# A minibinder at the strand and helices of a SecB-like chaperone

The target was a SecB-like chaperone from Corynebacterium, possibly a single domain of it. Its site combined an exposed β-strand edge with neighboring helices that presented hydrophobic and charged side chains.

Target sequence: MAINCAPQDELRVQAGRIAGNANLRDIRLTQSDVRLHFVPNPTASLSVELDISPEAEIAPAIGDSAGLLLVSCGFSVTISSDAEDVTDSVATLQSEFTAAFTHTLFDEASDEELEAFANTTGLFALYPYAREYISDCTRRLGLPTLVLDLFKP

The starting binder, 85 residues long, paired its first strand with that edge and laid its first helix alongside.

Starting sequence: RRRRKSVRVKITLPPGNVELLLEAIFDLALFVMQNREEKDEERLREAVESFVRYLQRRFGLKYAELEELTRDDDGNIEVTVVFEN

The predicted pose of the binder on its target:
Amino acid sequence: MAINCAPQDELRVQAGRIAGNANLRDIRLTQSDVRLHFVPNPTASLSVELDISPEAEIAPAIGDSAGLLLVSCGFSVTISSDAEDVTDSVATLQSEFTAAFTHTLFDEASDEELEAFANTTGLFALYPYAREYISDCTRRLGLPTLVLDLFKP
Amino acid sequence: RRRRKSVRVKITLPPGNVELLLEAIFDLALFVMQNREEKDEERLREAVESFVRYLQRRFGLKYAELEELTRDDDGNIEVTVVFEN
């Protein structure tokens, strides 16, 4: 007697097979737009907004080559000042990172499995790269670092 | 892409360290992404509030408040937190 799993159980098995059979091959910055709009008043409060939008797609196989699973994630950062009556942000840092994976099962993945992969394994692979890049960008924009008051012993 | 499952996080801090804001917002955004499948809104709010308290302690901040946590019909999540020294 064959017992089929519930639909959610099948998706978990397929998601596990996707993650377990995916081999990360490449991570790169695929788009960037970094702008400093004005130097903020040093007495103003700052706000940071981060928008994260991962997605996955399959790049089709060509000839005998296996297809690639591409996970792209936008990391959009906006820095604003609360004390100004200026309508513009202080800085905007838009970036997109893309991870490429090889595998044998991606052509069989559903849209839901691809979304789950993007939000978990894909995003997790990209996150440290985006974090480091955005940090480097803010330093290069000359935005202030306040060390002593925030890291008191 | 057209299927936008995003997380948007806003953090406000008195004049100070942009690096701290970036560390906090990336940590918070990742935590929210890892918990986005929680359908019980009260449970999600409690988890996020606990994480905000963790960030407050980690960074030595005197004040932290989760001002907004909403989920729209498309599953996009918006979180607003205020920190003060």
């Amino acid at each position: 007697m064959a017992i089929n799993c519930a639909p959610q159980d099948e998706l978990r098995v397929q998601a596990g097979r996707i993650a377990g059979n995916a081999n990360l091959r490449d991570i790169r910055l695929t788009q960037s737009d970094v702008r400093l709009h004005f130097v903020p008043n040093p007495t103003a409060s700052l706000s940071v907004e981060l928008d994260i939008s991962p997605e996955a797609e399959i790049a089709p196989a060509i000839g005998d080559s296996a297809g690639l699973l591409l996970v792209s994630c936008g990391f959009s950062v906006t820095i604003s000042s609360d004390a100004e009556d200026v309508t513009d942000s202080v800085a905007t840092l838009q970036s997109e990172f893309t991870a490429a994976f090889t595998h044998t099962l991606f052509d069989e993945a559903s849209d839901e499995e691809l979304e789950a992969f993007a939000n978990t394994t894909g995003l997790f692979a990209l996150y440290p790269y985006a974090r480091e890049y955005i940090s480097d960008c803010t330093r290069r924009l000359g935005l202030p670092t306040l060390v002593l008051d925030l890291f008191k012993p | 892409r057209r299927r936008r499952k995003s997380v948007r996080v806003k953090i406000t801090l008195p004049p100070g360290n942009v690096e701290l804001l970036l560390e906090a917002i990336f940590d918070l955004a990742l935590f929210v992404m890892q918990n986005r499948e929680e359908k019980d809104e009260e449970r999600l709010r409690e988890a996020v509030e606990s994480f905000v308290r963790y960030l407050q302690r980690r960074f030595g901040l005197k004040y932290a408040e989760l001002e907004e946590l909403t989920r729209d019909d498309d599953g996009n999540i918006e979180v607003t937190v205020v920190f003060e020294n």

Every structure and binding outcome here was computed, and none came from measurement. Each design was made from the incumbent, the best design up to that point, and compared with it. Residues belong to the binder unless identified as the target's.

## The first helix and its surroundings

The first design carried N17→D + A29→G. Loop residue N17 had rested against target T145, while A29 in the helix had grazed target L50, I52 and Y127. Predicted binding was improved, and this design became the incumbent. D17 only brushed target P144, G29 stayed near target I52 and Y127, and M33 gained contact with target I52. Removing a methyl group may have let the helix settle closer, although neither mutation was tested alone.

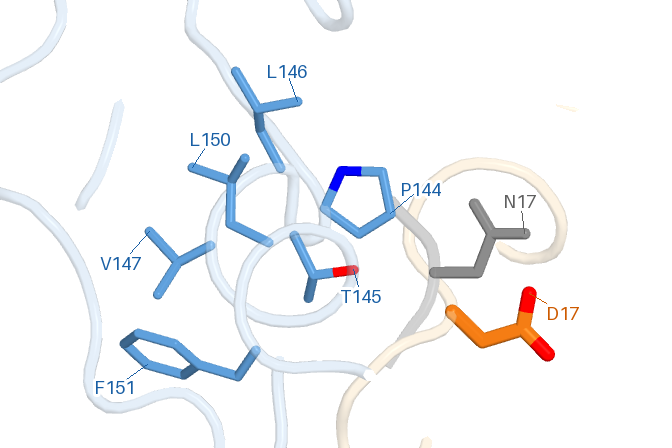
N17→D near target P144 and T145, with the old side chain gray, the new one orange and target residues blue. Throughout, dashed lines are the polar contacts of just the one model drawn; a bond that most other predictions lack is treated as absent in the text.

E37→D shortened a loop residue that had leaned on target L11. The mutation was computed to be unfavorable and was dropped. D37 made no lasting contact with the target, and R8 lost its salt bridge to target E49. Aspartate kept the charge but probably lacked the reach.

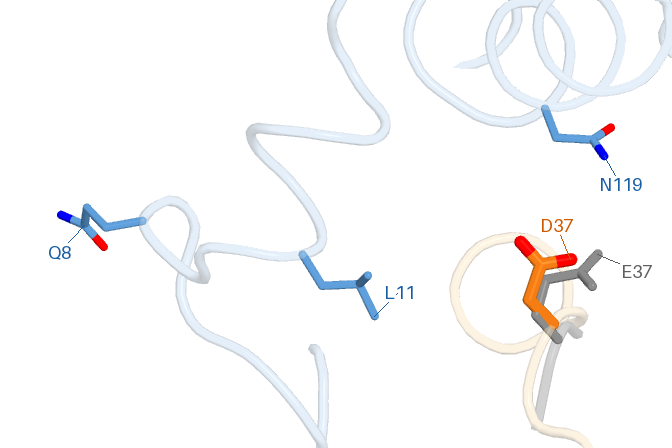
E37→D with target Q8, L11 and N119.

L22→Y + F26→L moved an aromatic ring one turn along the helix. L22 had touched target T138, and F26 had sat among target L50, Y127, A130, R131 and I134. Predicted binding was greatly reduced. Y22 additionally reached target I79, but L26 gave up the packing against target Y127 and A130. An underfilled pocket was a likely cause, though crowding by Y22 could also have contributed.

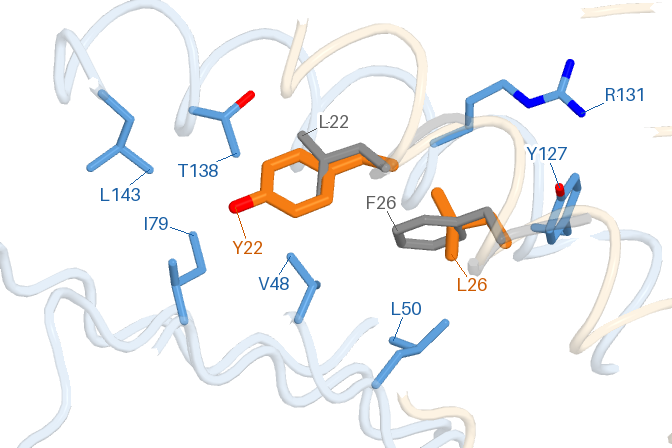
L22→Y + F26→L among target L50, I79, Y127, R131 and T138.

In the second helix, E46→Q neutralized a residue with no persistent partner on the target. Predicted binding was unchanged, and the incumbent stayed. Q46 likewise found no partner, which suggested that this charge mattered little.

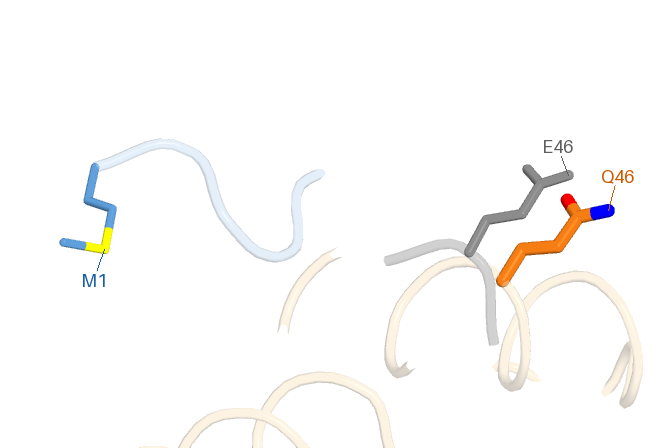
E46→Q with target M1.

I25→L + R43→E altered a side chain lying across target V48, E49 and L50 and reversed a second-helix charge that had not engaged the target. The pair was predicted to destabilize the complex. L25 kept the same neighbors and E43 remained free of the target, but L21 lost contact with target L46. Leucine's different branching may have nudged the helix, or the charge reversal may have acted indirectly.

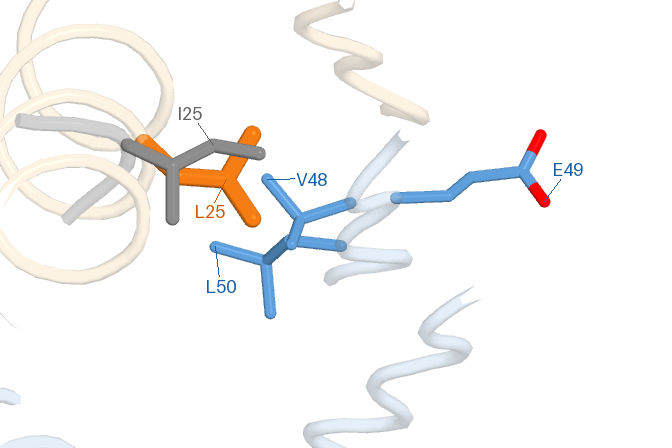
I25→L against target V48, E49 and L50.

L30→V + R43→K paired a conservative change at position 43 with a mutation in the first helix. L30 had contacted target F124 and Y127, its backbone hydrogen-bonded to the latter. This design was computed to be strongly unfavorable. V30 touched target L123, F124 and Y127, but the hydrogen bond disappeared, and F26 lost both its bond and its packing with target Y127. The short, β-branched valine plausibly disturbed the fit around that tyrosine, although its effect was not isolated.

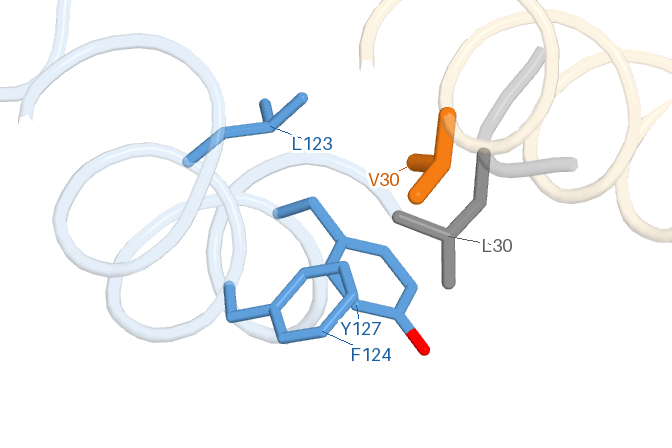
L30→V beside target L123, F124 and Y127.

F26→Y added a hydroxyl to the ring enclosed by target L50, Y127, A130, R131 and I134. Predicted binding was sharply reduced. Y26 formed a hydrogen bond to the backbone of target R131 but drew away from target L50 and A130. Taken with the earlier leucine, this suggested a pocket suited to a full aromatic ring without a polar tip.

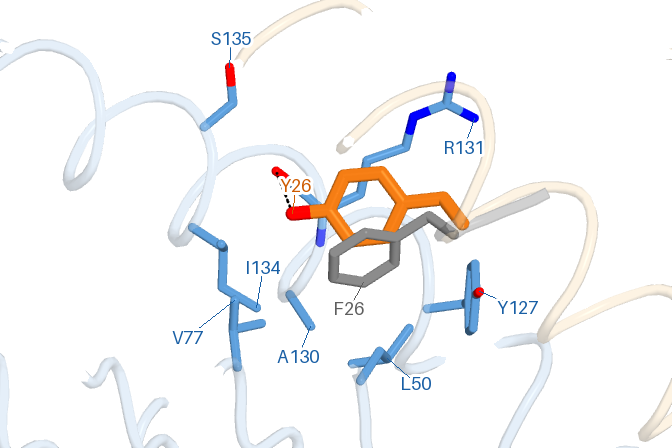
F26→Y among target L50, Y127, A130, R131 and I134.

I25→V trimmed a carbon from the side chain over target V48, E49 and L50. The mutation was predicted to stabilize the complex and was carried forward in a new incumbent. V25 still touched target V48 and L50. Elsewhere, G16 gained a backbone hydrogen bond with target A44, K10 a contact with target E49, and R4 a salt bridge with target E96. Being smaller than isoleucine or leucine, valine may have let the binder sit more closely along the target strand.

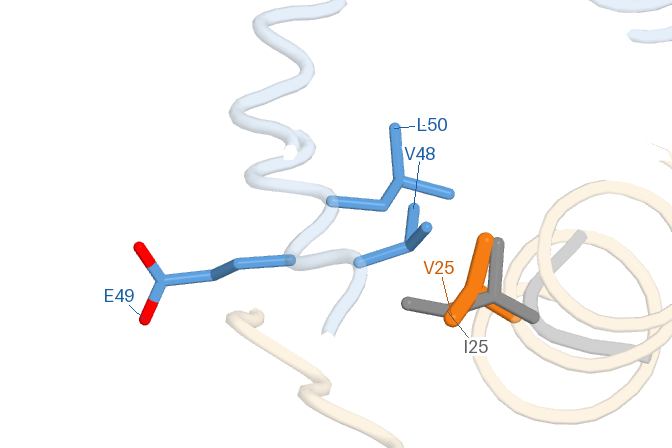
I25→V against target V48, E49 and L50.

## The paired strands and neighboring contacts

V9→Y placed a large ring at a strand position whose backbone was hydrogen-bonded to that of target L50. Predicted binding was greatly reduced. Y9 kept the bond and lay against target L50, but the binder shifted, and R4 lost its salt bridge with target E96. The ring was probably too bulky to fit without displacing the binder.

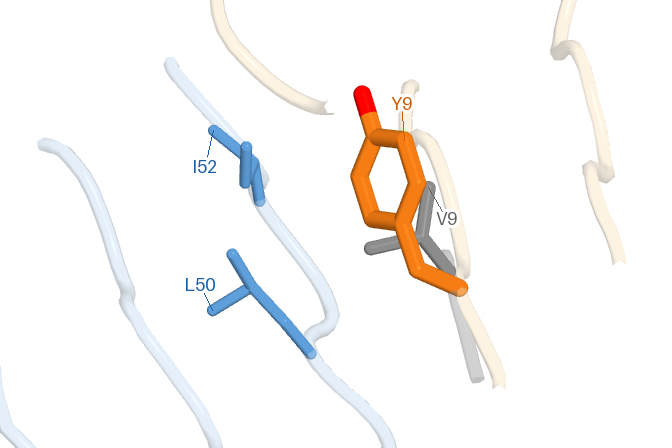
V9→Y beside target L50 and I52.

R4→K + L30→F changed the N-terminal loop and the helix together. R4 had touched target S53 and formed salt bridges with target E55 and E96, while L30 had met target F124 and Y127. Predicted binding was essentially unchanged, and neither mutation was kept. K4 stayed against target S53 and E55 without the salt bridges. Unlike valine, F30 preserved the backbone hydrogen bond to target Y127, so this position appeared to accept a larger side chain, unless opposing effects had canceled.

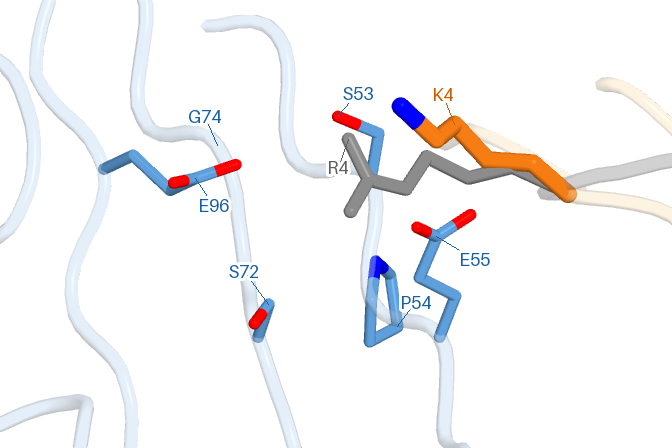
R4→K near target S53, E55 and E96.

K5→R replaced a loop lysine that had lain against target E115 in a salt bridge. The exchange was computed to be neutral. R5 maintained the salt bridge, suggesting that either positive side chain could serve.

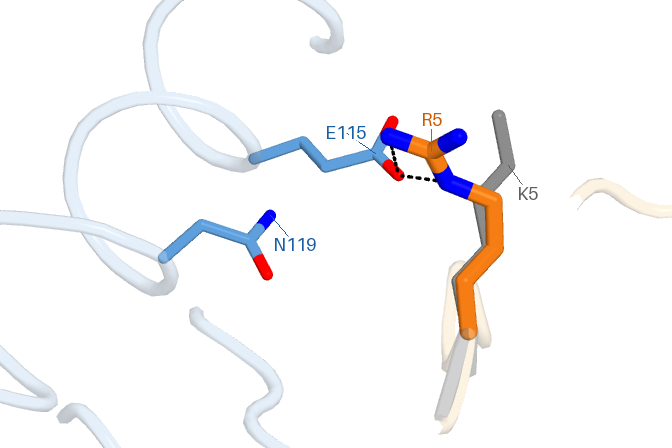
K5→R with target E115 and N119.

L13→M altered a strand residue paired through its backbone with target L46. Predicted binding stayed level with the incumbent's. M13 kept that hydrogen bonding, which presumably depended little on the choice between two similarly sized hydrophobic side chains.

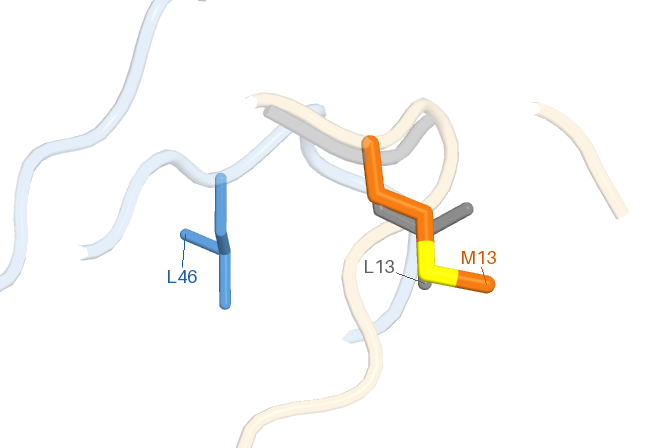
L13→M beside target L46.

M33→F + Q34→E lay at the end of the first helix, where M33 had contacted target I52, P54, N119 and L123, and Q34 had touched target F124. The predicted stability of the complex was about the same. Both replacements retained their partners, so this patch seemed tolerant of changes in shape and charge.

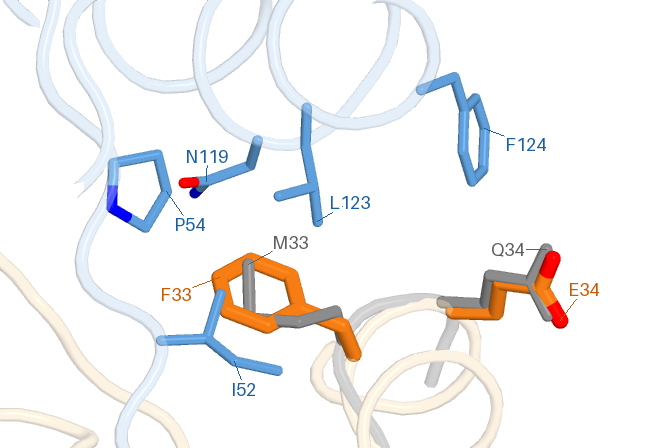
M33→F + Q34→E among target I52, P54, N119, L123 and F124.

Just beyond the strand, P14→A removed a proline that had rested on target S45. Predicted binding was unchanged. Alanine made the same contact, implying that proline's rigidity was dispensable here.

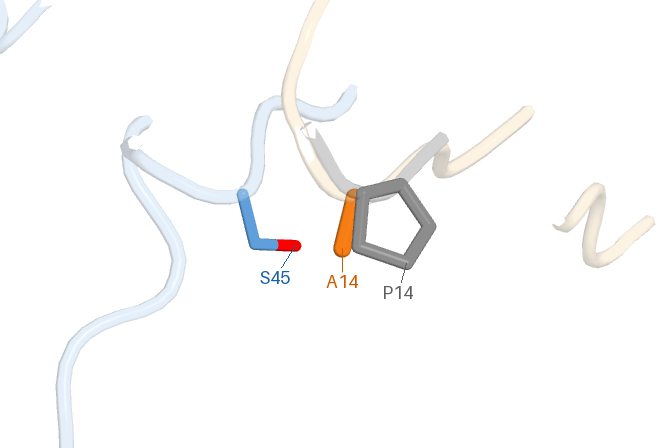
P14→A beside target S45.

I11→T + D27→E involved both strand and helix. I11 had paired with the backbone of target V48, and D27 had formed a salt bridge with target R131. Together the mutations were predicted to destabilize the complex severely. T11 kept the backbone pairing, whereas E27 traded the salt bridge for a hydrogen bond to target Y127. Either the lost charge pair or a more polar side chain at position 11 could have been responsible.

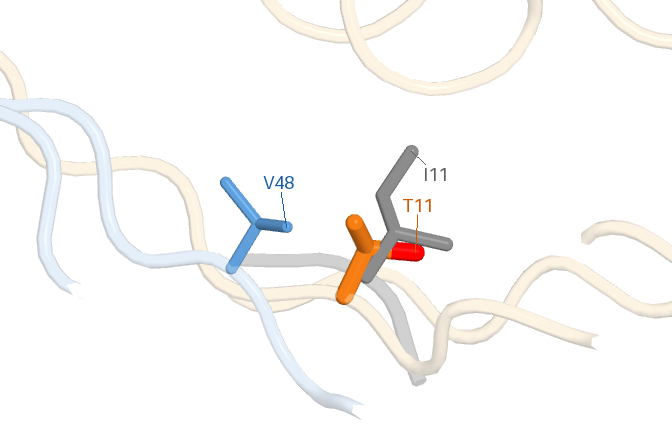
I11→T opposite target V48.

In K10→V + E23→D, the strand lysine had lain across target S47 and E49, and the helix glutamate had only skimmed target R131. The combination was computed to be neutral and was not adopted. V10 touched target E49 alone, and D23 gained a salt bridge and a backbone hydrogen bond with target R131. R58 also came close to that arginine, and their repulsion may have offset the gain.

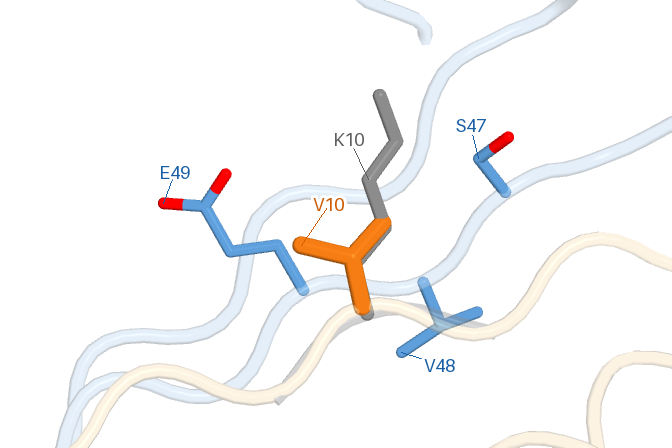
K10→V with target S47, V48 and E49.

K10→V was then made alone, again replacing the lysine over target S47 and E49. Predicted binding was unchanged. V10 kept contact with target E49, while T12 switched from packing against target S47 to hydrogen bonding with it. The lysine therefore seemed replaceable, and E23→D had apparently added little.

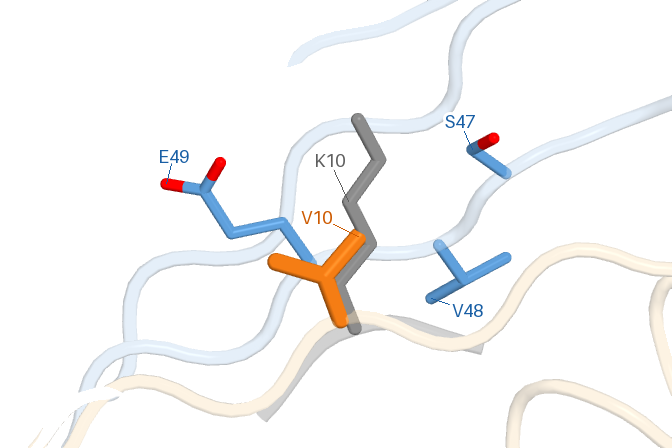
K10→V alone, with target S47, V48 and E49.

## The start of the helix and the loop before it

L22→V shortened a side chain that had pressed against target I134 and T138. It made no appreciable difference to predicted binding. V22 made only glancing contact with target V48, I134, S135 and T138, while F26 reached target F75, which may have compensated for the looser fit.

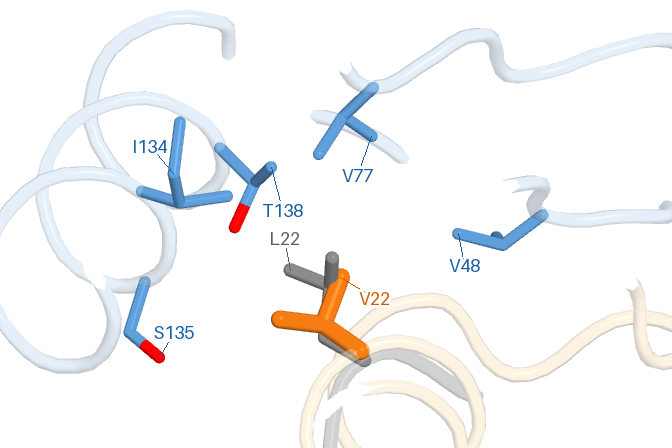
L22→V among target V48, I134, S135 and T138.

G16→T added a side chain to the loop glycine whose backbone was hydrogen-bonded to that of target A44. The mutation was computed to be unfavorable. T16 still bonded to the backbone of target A44, though no longer through its own main chain, and it touched target S45 and L46, while P15 left target T43. Glycine probably allowed a loop shape that threonine could not easily adopt.

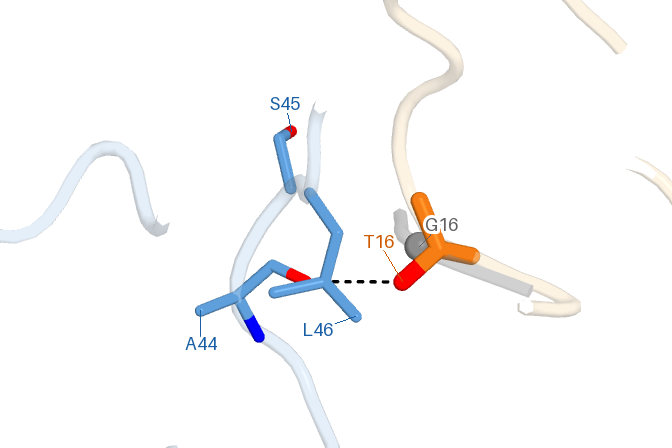
G16→T beside target A44, S45 and L46.

## The interface as a whole

The best design overall carried N17→D + I25→V + A29→G. Its predicted binding was greatly improved over that of the starting binder, and its interface was modelled with confidence.

Final sequence: RRRRKSVRVKITLPPGDVELLLEAVFDLGLFVMQNREEKDEERLREAVESFVRYLQRRFGLKYAELEELTRDDDGNIEVTVVFEN

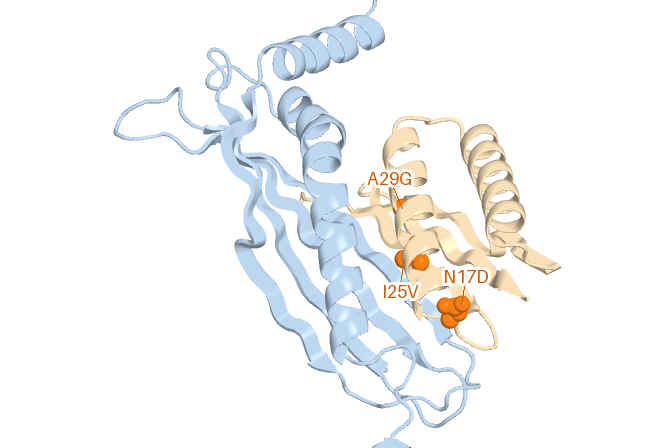
The final complex, with the target pale blue, the binder pale orange and the side chains that differ from the start as orange spheres.

The predictions favored a binder that extended the target's sheet, with the backbones of V7, V9, I11, L13 and G16 bonded to target I52, L50, V48, L46 and A44, respectively. A compact side chain suited position 9 and glycine suited position 16, whereas positions 10, 13 and 14 accepted the replacements tried. Basic residues at positions 4 and 5 faced the target's glutamates.

On the helix, the predictions favored a small hydrophobic valine at 25, phenylalanine at 26, and leucine or phenylalanine at 30 against target F124 and Y127. Methionine or phenylalanine served at 33, aspartate at 27 paired with target R131, and G29 was favored in company with D17.

The computed outcomes argued against tyrosine at 9 or 26, threonine at 16 and a shortened acid at 37. They also cautioned against Y22, L25, L26, V30, T11, E27 and changes at 43, although each was tried only as part of a pair. Across the site, the predictions tended to favor preserving the strand pairing and the fit around target Y127 over adding a new contact at their expense.